# Editing an antibody Fv against a RelE/ParE family toxin

Target, a type II toxin-antitoxin system RelE/ParE family toxin from Methylocystaceae: MRQLVYSGAARRSRGELLEYLTIEMGAEALARPIVSRIEEQCSKLAEPPTILGRPCDDLSPGLRSFPFRGYATFMRYRETTLEIVNILHSRRGPDAIMSANEH

Starting antibody Fv: VH: QVQLVQSGAEVKKPGSSVKVSCKASGYTFTGDFASWVRQAPGQGLEYLGYINSYFDLLNYNDKFKGRVTITADKSTSTAYMELSSLRSEDTAVYYCAREADPGGYGQLEVWGQGTMVTVSS VL: DVVMTQSPLSLPVTLGQPASISCRSSQSRSDKKANLSFYWFQQRPGQSPRRLIYKASTRDSGVPDRFSGSGSGTDFTLKISRVEAEDVGVYYCMQKVQGQGTFGQGTKLEIK

Here is the predicted structure of the unmutated complex.
């Protein structure tokens, strides 16, 4: 089982998702369980010894994506770690990653 | 640009049901929040509820006592609102509303043209 | 249940003069993020509603900068710095609390 590691961009995106859902639902207590479901999926991606998701080497070497509930997890598998590079709404996928990395 | 096109006006008898459709065009359907709002003639706006298909969330205005059902069909980019046990006070224009940019604080950003539902004997 | 109280309900204004619309929520709020679940809408005669302001103070794209929103907690204000003819219509505040949306009664803006 690989150790899960979140990048700075992924942590920011997770916080933005929580804020978005809090505003849409009118209560943080309603939003937190939903963000937890995304985090649980990230943990599941680190559990098997195999490599999951679709290759995205055209965006960045070694990058893979895995869709979950309208969001895409962008990640890199290493020998002992899984790095969560970002978590983005599926409509914002590759373009949003490229824009965020440029700054 | 995102557009929401609703089904046409309907005349219904008391006790029947109506199902209004709302088709999104300009991008592929998202499972993000889709909301329904109504407006009786000469009156203000009244929120009916929402669906979020990504997280299987449904929320209904309790005033309607379970008479409202909100659904969505991802394959056709269409949201639906069904109101049962119609009464004359349900005569209103029914609006759907969605985000223009998914995940971008877009609740109630884009509105359909409205569907007039008239309930009369 | 949340009640949104708008004032005034009728607002006749001379062209070029400022206008101000108040909205008060019956819900006491302490969560700063949840306070951002506040919106202003415009409905011109014969049209669907149009969102003007989201997150209490952020203008939507294409909304003129003469429109501004402010407020927090239970008291919110929409201001129009100089009213133009196209501003005629009904203005609604709206807040989401615990998944439920509630509109104010509406304020009808008219040119004197």
């Amino acid at each position: 089982m690989r150790q899960l590691v979140y990048s700075g961009a992924a942590r920011r995106s997770r916080g933005e998702l929580l804020e978005y859902l809090t505003i849409e639902m009118g209560a943080e207590a309603l939003a937190r369980p939903i963000v937890s479901r995304i985090e649980e999926q990230c943990s599941k991606l680190a559990e098997p010894p195999t490599i999951l998701g679709r290759p995205c080497d055209d965006l960045s070497p070694g990058l893979r994506s895995f869709p979950f509930r309208g969001y895409a997890t962008f990640m890199r598998y290493r020998e002992t770690t899984l790095e969560i590079v970002n978590i983005l709404h599926s409509r914002r996928g590759p373009d949003a990653i490229m824009s965020a990395n440029e700054h | 640009q995102v557009q929401l096109v609703q089904s046409g006006a309907e005349v219904k008898k008391p006790g029947s049901s109506v199902k209004v459709s709302c088709k999104a065009s300009g991008y592929t359907f998202t499972g993000d929040f889709a909301s329904w709002v109504r407006q009786a003639p000469g009156q203000g706006l009244e929120y009916l509820g929402y669906i979020n298909s990504y997280f299987d969330l449904l929320n209904y205005n309790d005033k309607f006592k379970g008479r409202v059902t909100i659904t969505a069909d991802k394959s056709t980019s269409t949201a639906y609102m069904e109101l049962s046990s119609l009464r004359s006070e349900d005569t209103a224009v029914y609006y759907c509303a969605r985000e223009a940019d998914p995940g971008g604080y877009g609740q109630l950003e884009v509105w359909g043209q409205g569907t007039m539902v008239t309930v009369s004997s | 249940d949340v009640v949104m109280t708008q004032s005034p309900l009728s607002l006749p204004v001379t062209l070029g003069q400022p206008a101000s619309i108040s909205c008060r929520s019956s819900q006491s709020r302490s969560d700063k993020k949840a306070n951002l679940s506040f919106y202003w809408f415009q409905q011109r005669p014969g049209q669907s509603p149009r969102r003007l302001i989201y997150k209490a103070s952020t203008r939507d794209s294409g909304v003129p900068d003469r429109f501004s929103g402010s407020g927090s907690g239970t008291d919110f204000t929409l201001k129009i710095s100089r009213v133009e003819a196209e501003d005629v219509g009904v203005y609604y505040c709206m807040q989401k609390v615990q998944g439920q949306g509630t509109f104010g009664q509406g304020t009808k803006l008219e040119i004197k």

The site combines a helical surface (including Y20, L21, I23, E24, M25, I34 and I38), strand residues Y71 and H89, and loop arginines R69, R91 and R92.

Binder residues carry HC (heavy chain) or LC (light chain), and unprefixed residues belong to the target. Numbering is sequential along each chain. All structures and effects of edits are inferred from computational predictions, not measured. Each round edits the incumbent, the best design so far.

## Round 1: HC Y54L/Y105F/G106E

Q: HC Y54 lies against R69, G70 and H89, HC Y105 rests on I23, and HC G106 grazes E24. Are these edits favourable for binding?

A: No, they are predicted to be very unfavourable. The variant has no reliable pose, so contacts cannot explain why. The new glutamate may repel E24.

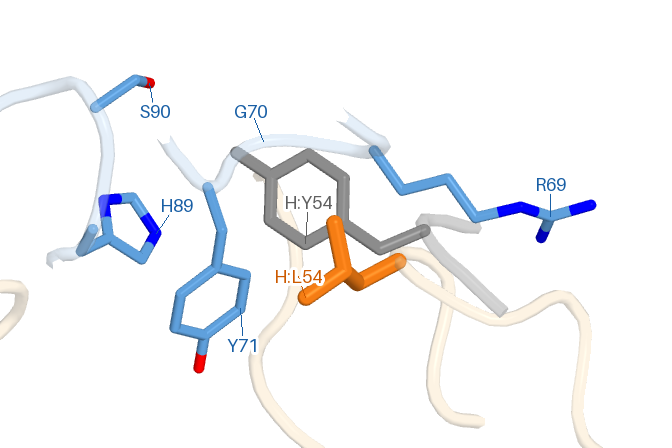
HC Y54L near R69, G70 and H89, with the old side chain gray, the new one orange and target residues blue. The close-ups each come from a single predicted structure, whose polar contacts are dashed; the text counts only contacts that most of the models share.

## Round 2: HC Y54D/Q107G

Q: HC Y54 also hydrogen-bonds to R69 through its backbone, while HC Q107 bonds to E24 through backbone and side chain. Would ordering this variant give me a better binder?

A: Yes, a far better one by prediction, and it becomes the incumbent. HC D54 still holds R69, HC G107 keeps the backbone bond to E24, and LC K96 gains a salt bridge with E24. Removing the glutamine may let that lysine in, and aspartate may suit the positive R69, but neither edit is tested alone.

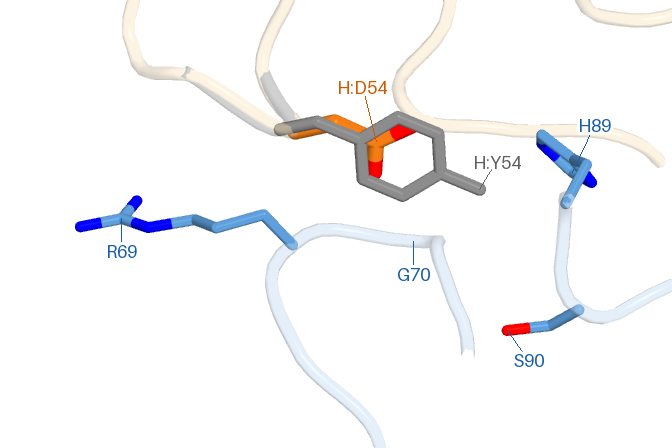
HC Y54D beside R69, G70 and H89.

## Round 3: HC F33M/D56E

Q: HC F33 nestles among Y20, L21, E24 and M25, and HC D56 forms a salt bridge with R69. Claim: this variant beats the incumbent. Agree or disagree?

A: Disagree; it is expected to bind far worse. HC E56 keeps the salt bridge, but HC M33 only brushes E24. Losing the aromatic ring's broad contact with the helix seems the likelier cause.

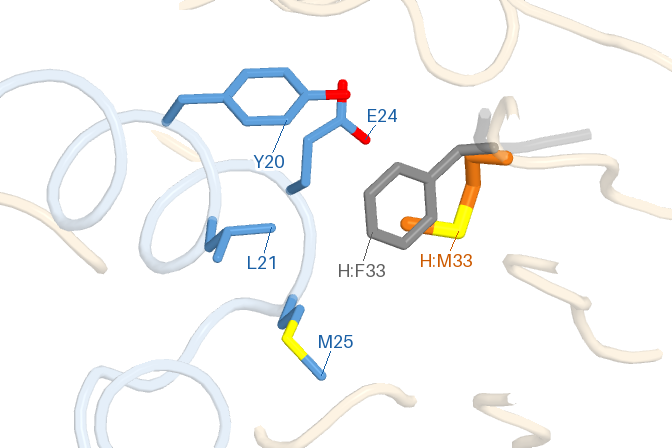
HC F33M among Y20, L21, E24 and M25.

## Round 4: HC D56E/D101W and LC S37M

Q: HC D56 pairs with R69, HC D101 has no stable contact, and LC S37 hydrogen-bonds to the I23 backbone. Are these gain-of-affinity edits?

A: No, predicted affinity falls sharply, and no dependable pose emerges. Methionine cannot replace serine's hydroxyl, and tryptophan may crowd the interface, but both explanations are conjecture.

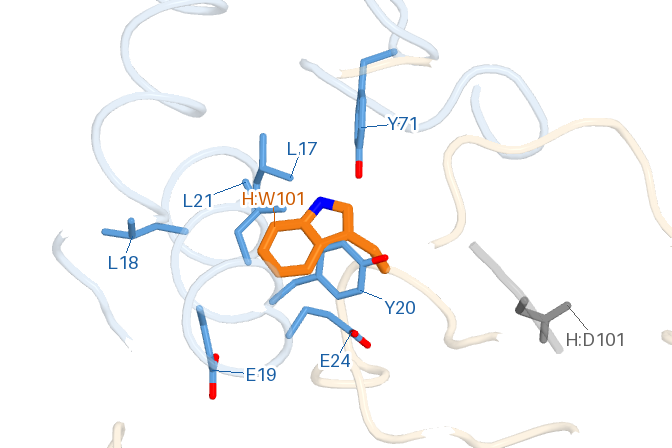
HC D101W laid onto the earlier design's pose, near Y20, L21, E24 and Y71.

## Round 5: LC S37G/G99R

Q: LC S37 sits against I23, and LC G99 bonds backbone to backbone with M25. Gain, loss or no change?

A: A predicted loss. LC R99 keeps the backbone bond and reaches L30, but LC G37 loses the hydrogen bond to I23, and HC F33 slips off M25. The added contact apparently cannot offset a looser fit on the helix.

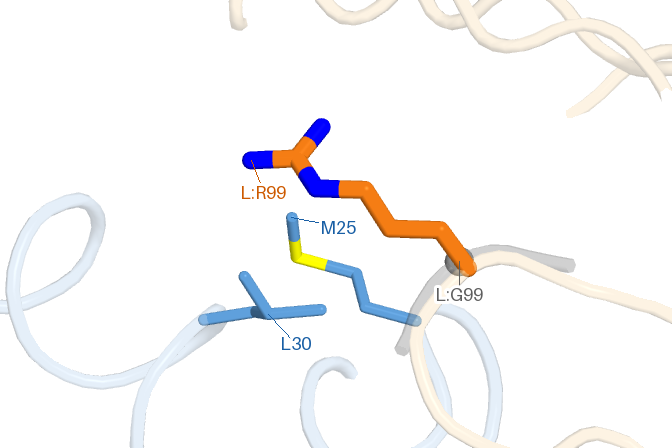
LC G99R with M25 and L30.

## Round 6: HC D54W/F55Y and LC Y39L

Q: HC D54 holds R69, HC F55 fits among I34, I38, R69 and Y71, and LC Y39 skims I23. Could you say whether these edits favour binding?

A: No, they are computed to be strongly unfavourable. HC W54 meets G70 instead of R69, HC Y55 gains L21 but leaves I38 and R69, and LC L39 makes no lasting contact. The extra heavy-chain bulk probably unseats that loop.

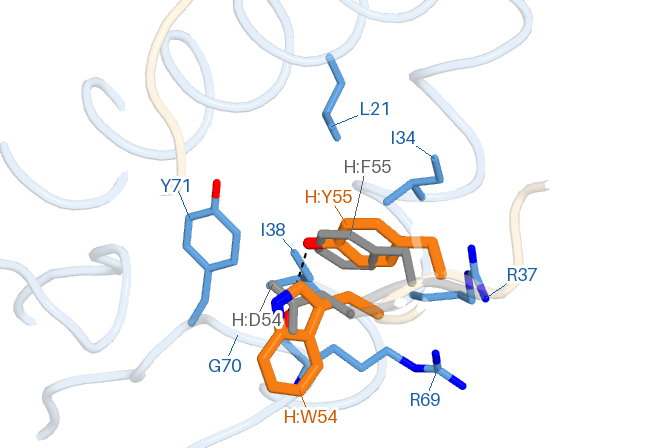
HC D54W/F55Y with L21, I34, I38, R69, G70 and Y71.

## Round 7: HC F29I and LC V97P

Q: HC F29 lightly touches R91, as LC V97 does M25 and G26. Would ordering this pair give me a better binder?

A: No, a worse one in the prediction. HC I29 leaves R91, LC P97 brushes only G26, and the backbone bond from HC G106 to E24 disappears. The direct contacts explain little, so altered loop shape may be responsible.

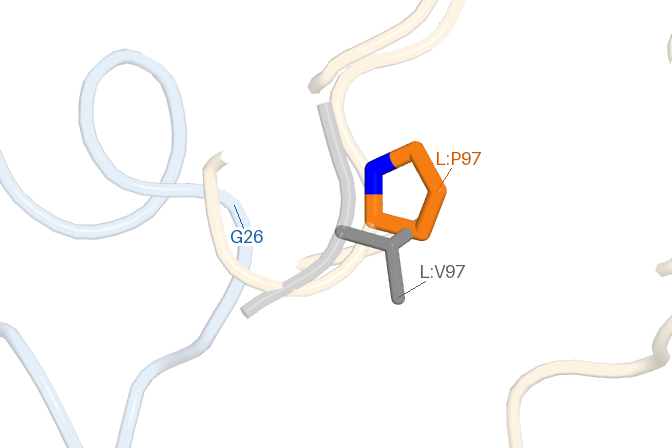
LC V97P beside G26.

## Round 8: HC Y105F and LC K96R

Q: HC Y105 hydrogen-bonds to E19 and leans on Y20 and I23, while LC K96 engages the charge and backbone of E24. Claim: this variant binds better. Agree or disagree?

A: Disagree; modelled binding is far worse, with no trustworthy pose. Both edits look conservative, but phenylalanine lacks a hydroxyl used in the incumbent's pose, and arginine's broad tip may not fit where lysine does.

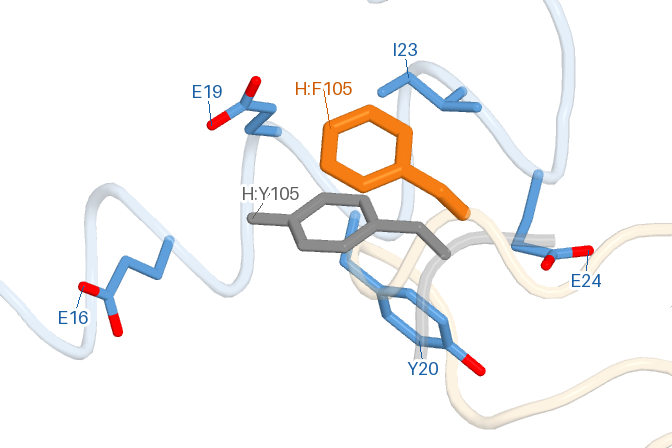
HC Y105F laid onto the earlier design's pose, near E19, Y20 and I23.

## Round 9: HC G106S and LC D31K

Q: The HC G106 backbone bonds to E24. LC D31 bonds to the backbone of E28, despite their like charges. Do these edits raise affinity?

A: No, expected affinity drops steeply, and the antibody cannot be placed with confidence. Relieving a repulsion does not rescue this pair. The lysine may forfeit the bond to E28, or the heavy-chain loop may need glycine's flexibility.

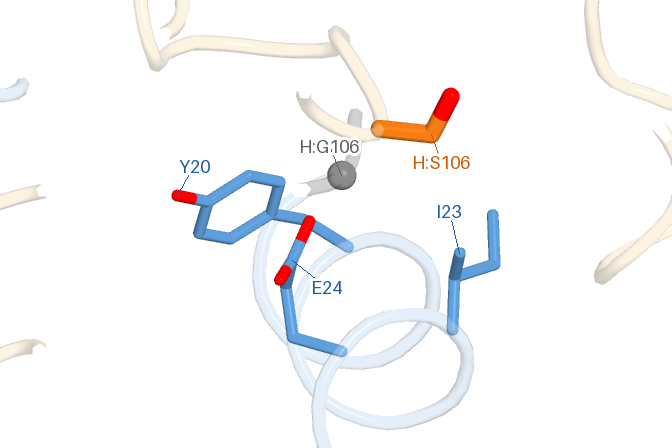
HC G106S near Y20, I23 and E24.

## Round 10: HC G106Y/G107K

Q: Both glycines hydrogen-bond to E24 through their backbones. Gain, loss or no change?

A: A computed loss. Both bonds vanish: HC Y106 finds no steady partner, and HC K107 merely grazes Y20. These side chains plausibly keep the backbone from settling around E24.

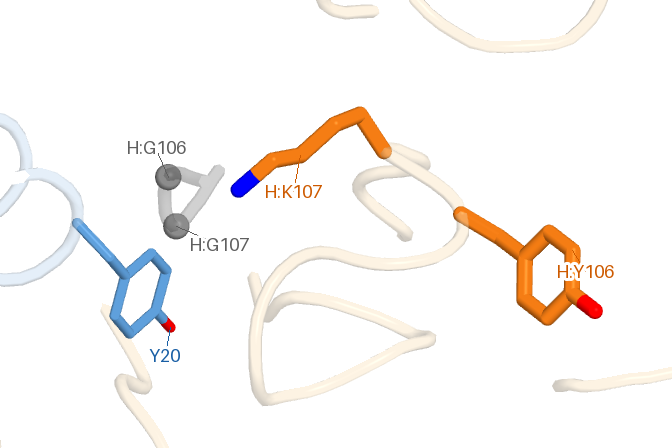
HC G106Y/G107K near Y20, with the old binder laid onto the new pose.

## Round 11: HC E99H/A100G and LC Q98N

Q: HC E99 hydrogen-bonds to Y20 but lies near the similarly negative E24. HC A100 has no stable contact, and LC Q98 shares a backbone bond with G26. Is this set favourable for binding?

A: Yes, it is predicted to be favourable and becomes the incumbent. The pose shifts. HC H99 bonds to E24 and, through its backbone, R91, while the HC G100 backbone bonds to Y20. LC N98 only skims M25 and G26.

HC D32 gains contacts with H89 and R91, whereas HC D56 loses its bridge to R69 and HC Y105 leaves E19. Turning a repulsion at E24 into a hydrogen bond probably helps, though the edits cannot be separated.

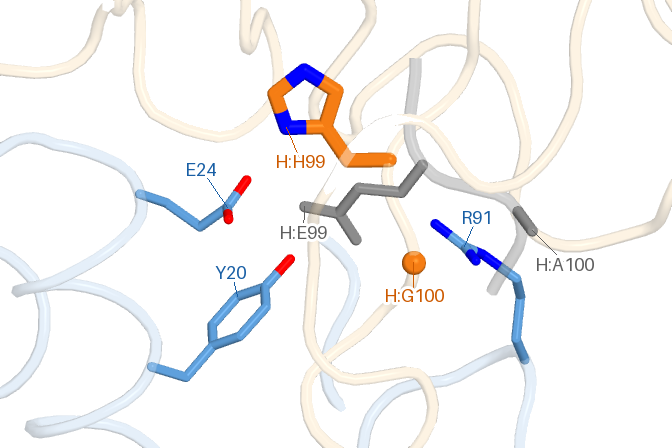
HC E99H/A100G with Y20, E24 and R91.

## Round 12: HC R98Q/Y105G

Q: HC R98 lies against R91, positive beside positive, and HC Y105 now just brushes Y20. Would ordering this variant give me a better binder?

A: Yes, it is modelled as better and takes over as incumbent. Neither new residue contacts the target steadily. The benefit may come from removing repulsion at R91, with the tyrosine dispensable in the shifted pose.

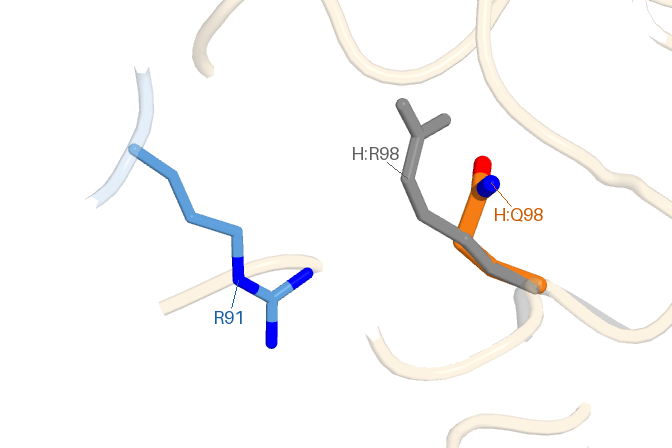
HC R98Q beside R91.

## Round 13: HC D101K/G104S and LC G99Y

Q: HC D101 now rests on H89 and forms salt bridges with R91 and R92. HC G104 grazes R92, and LC G99 skims E24, M25 and G26. Claim: this variant beats the incumbent. Agree or disagree?

A: Disagree; predicted binding is far worse. HC K101 still meets H89 but loses the bridges, HC S104 has no stable contact, and LC Y99 reaches L30. Reversing the charge beside the arginines is the likeliest cause.

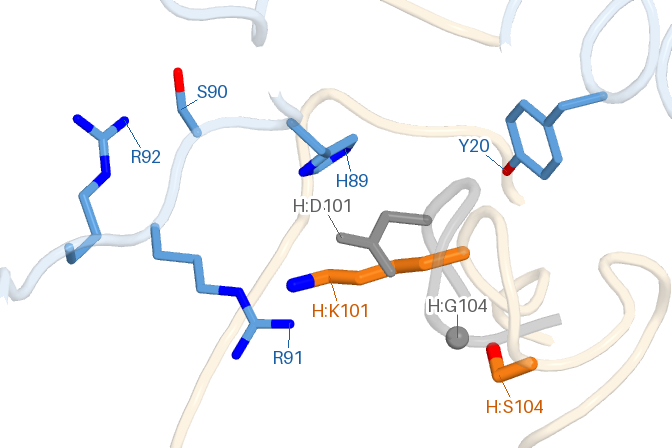
HC D101K/G104S near H89, R91 and R92.

## Round 14: HC D54E/E109V and LC G99L

Q: HC D54 holds R69, HC E109 forms a salt bridge with R91, and LC G99 lightly touches the stretch around M25. Are these gain-of-affinity edits?

A: No, computed affinity is much lower. HC E54 retains R69 and LC L99 meets L30, but HC V109 cannot pair with R91, and LC K96 loses its bridge to E24. Those lost charge pairs may explain the drop.

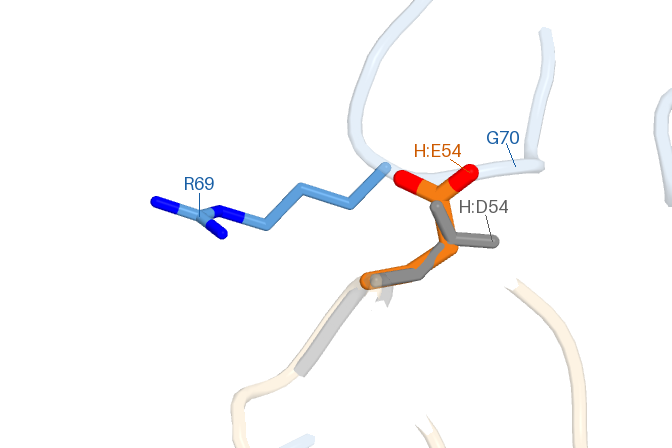
HC D54E with R69 and G70.

## Round 15: HC F33Y/H99R

Q: HC F33 lies across Y20, L21, E24 and M25, and HC H99 hydrogen-bonds to E24. Gain, loss or no change?

A: A large predicted loss. The pose moves, HC Y33 keeps only E24, and HC R99 rests on Y20 instead of bonding to E24. HC G100 also loses its bond to Y20. The larger side chains probably do not fit against the helix.

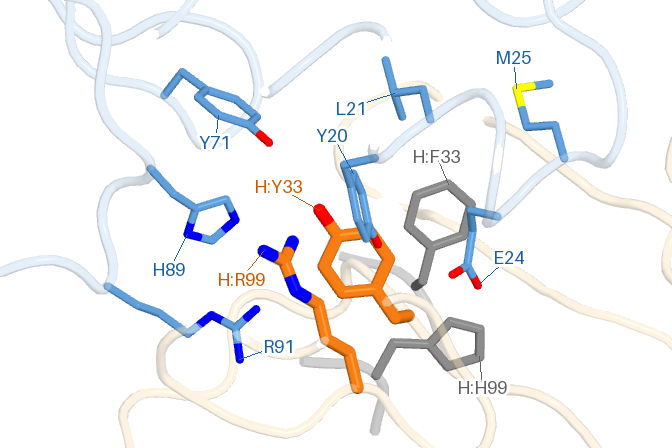
HC F33Y/H99R with Y20, L21, E24 and M25.

## The resulting design

The best design comes from round 12 and is predicted to bind far better than the start, with a confidently modelled interface. It carries HC Y54D/R98Q/E99H/A100G/Y105G/Q107G and LC Q98N.

Its sequence: VH: QVQLVQSGAEVKKPGSSVKVSCKASGYTFTGDFASWVRQAPGQGLEYLGYINSDFDLLNYNDKFKGRVTITADKSTSTAYMELSSLRSEDTAVYYCAQHGDPGGGGGLEVWGQGTMVTVSS VL: DVVMTQSPLSLPVTLGQPASISCRSSQSRSDKKANLSFYWFQQRPGQSPRRLIYKASTRDSGVPDRFSGSGSGTDFTLKISRVEAEDVGVYYCMQKVNGQGTFGQGTKLEIK

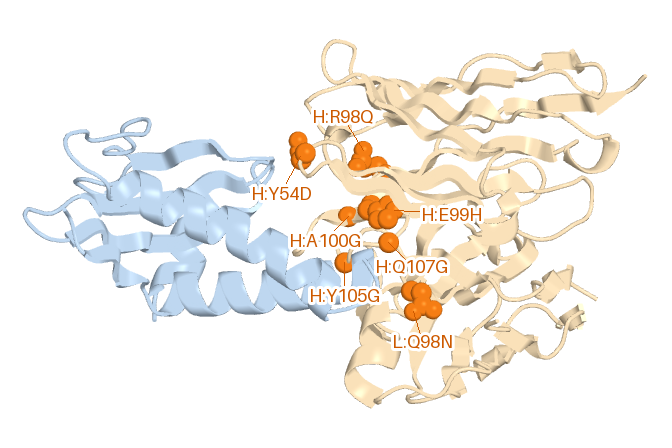
The whole final complex, with the target pale blue, the binder pale orange and side chains that differ from the start as orange spheres.

## What this target wants

Every round combines edits, so preferences at single positions are inferences.

On the helices, the predictions favour phenylalanine at HC 33, against Y20, L21 and M25, and at HC 55, against I34, I38 and neighbouring Y71. HC L57 covers M25, HC P102 touches Y20, Y71 and H89, and LC L36 and LC S37 meet I23.

Around E24, they favour well-fitted hydrogen-bond donors: HC H99, LC K96 and the backbone of HC G107. Glycines at HC 100, 106 and 107 seem to let the loop approach closely.

Near the arginines and H89, they favour acids. HC D101 pairs with R91 and R92, HC E109 pairs with R91, HC D54 sits against R69, and HC D32 bonds to H89.

The predictions argue against like charges near E24 or R91, replacing either phenylalanine, and adding a side chain at HC 106. Larger residues at LC 99 reach L30, yet every variant carrying one fares worse, so an extra contact is no assurance of better predicted binding.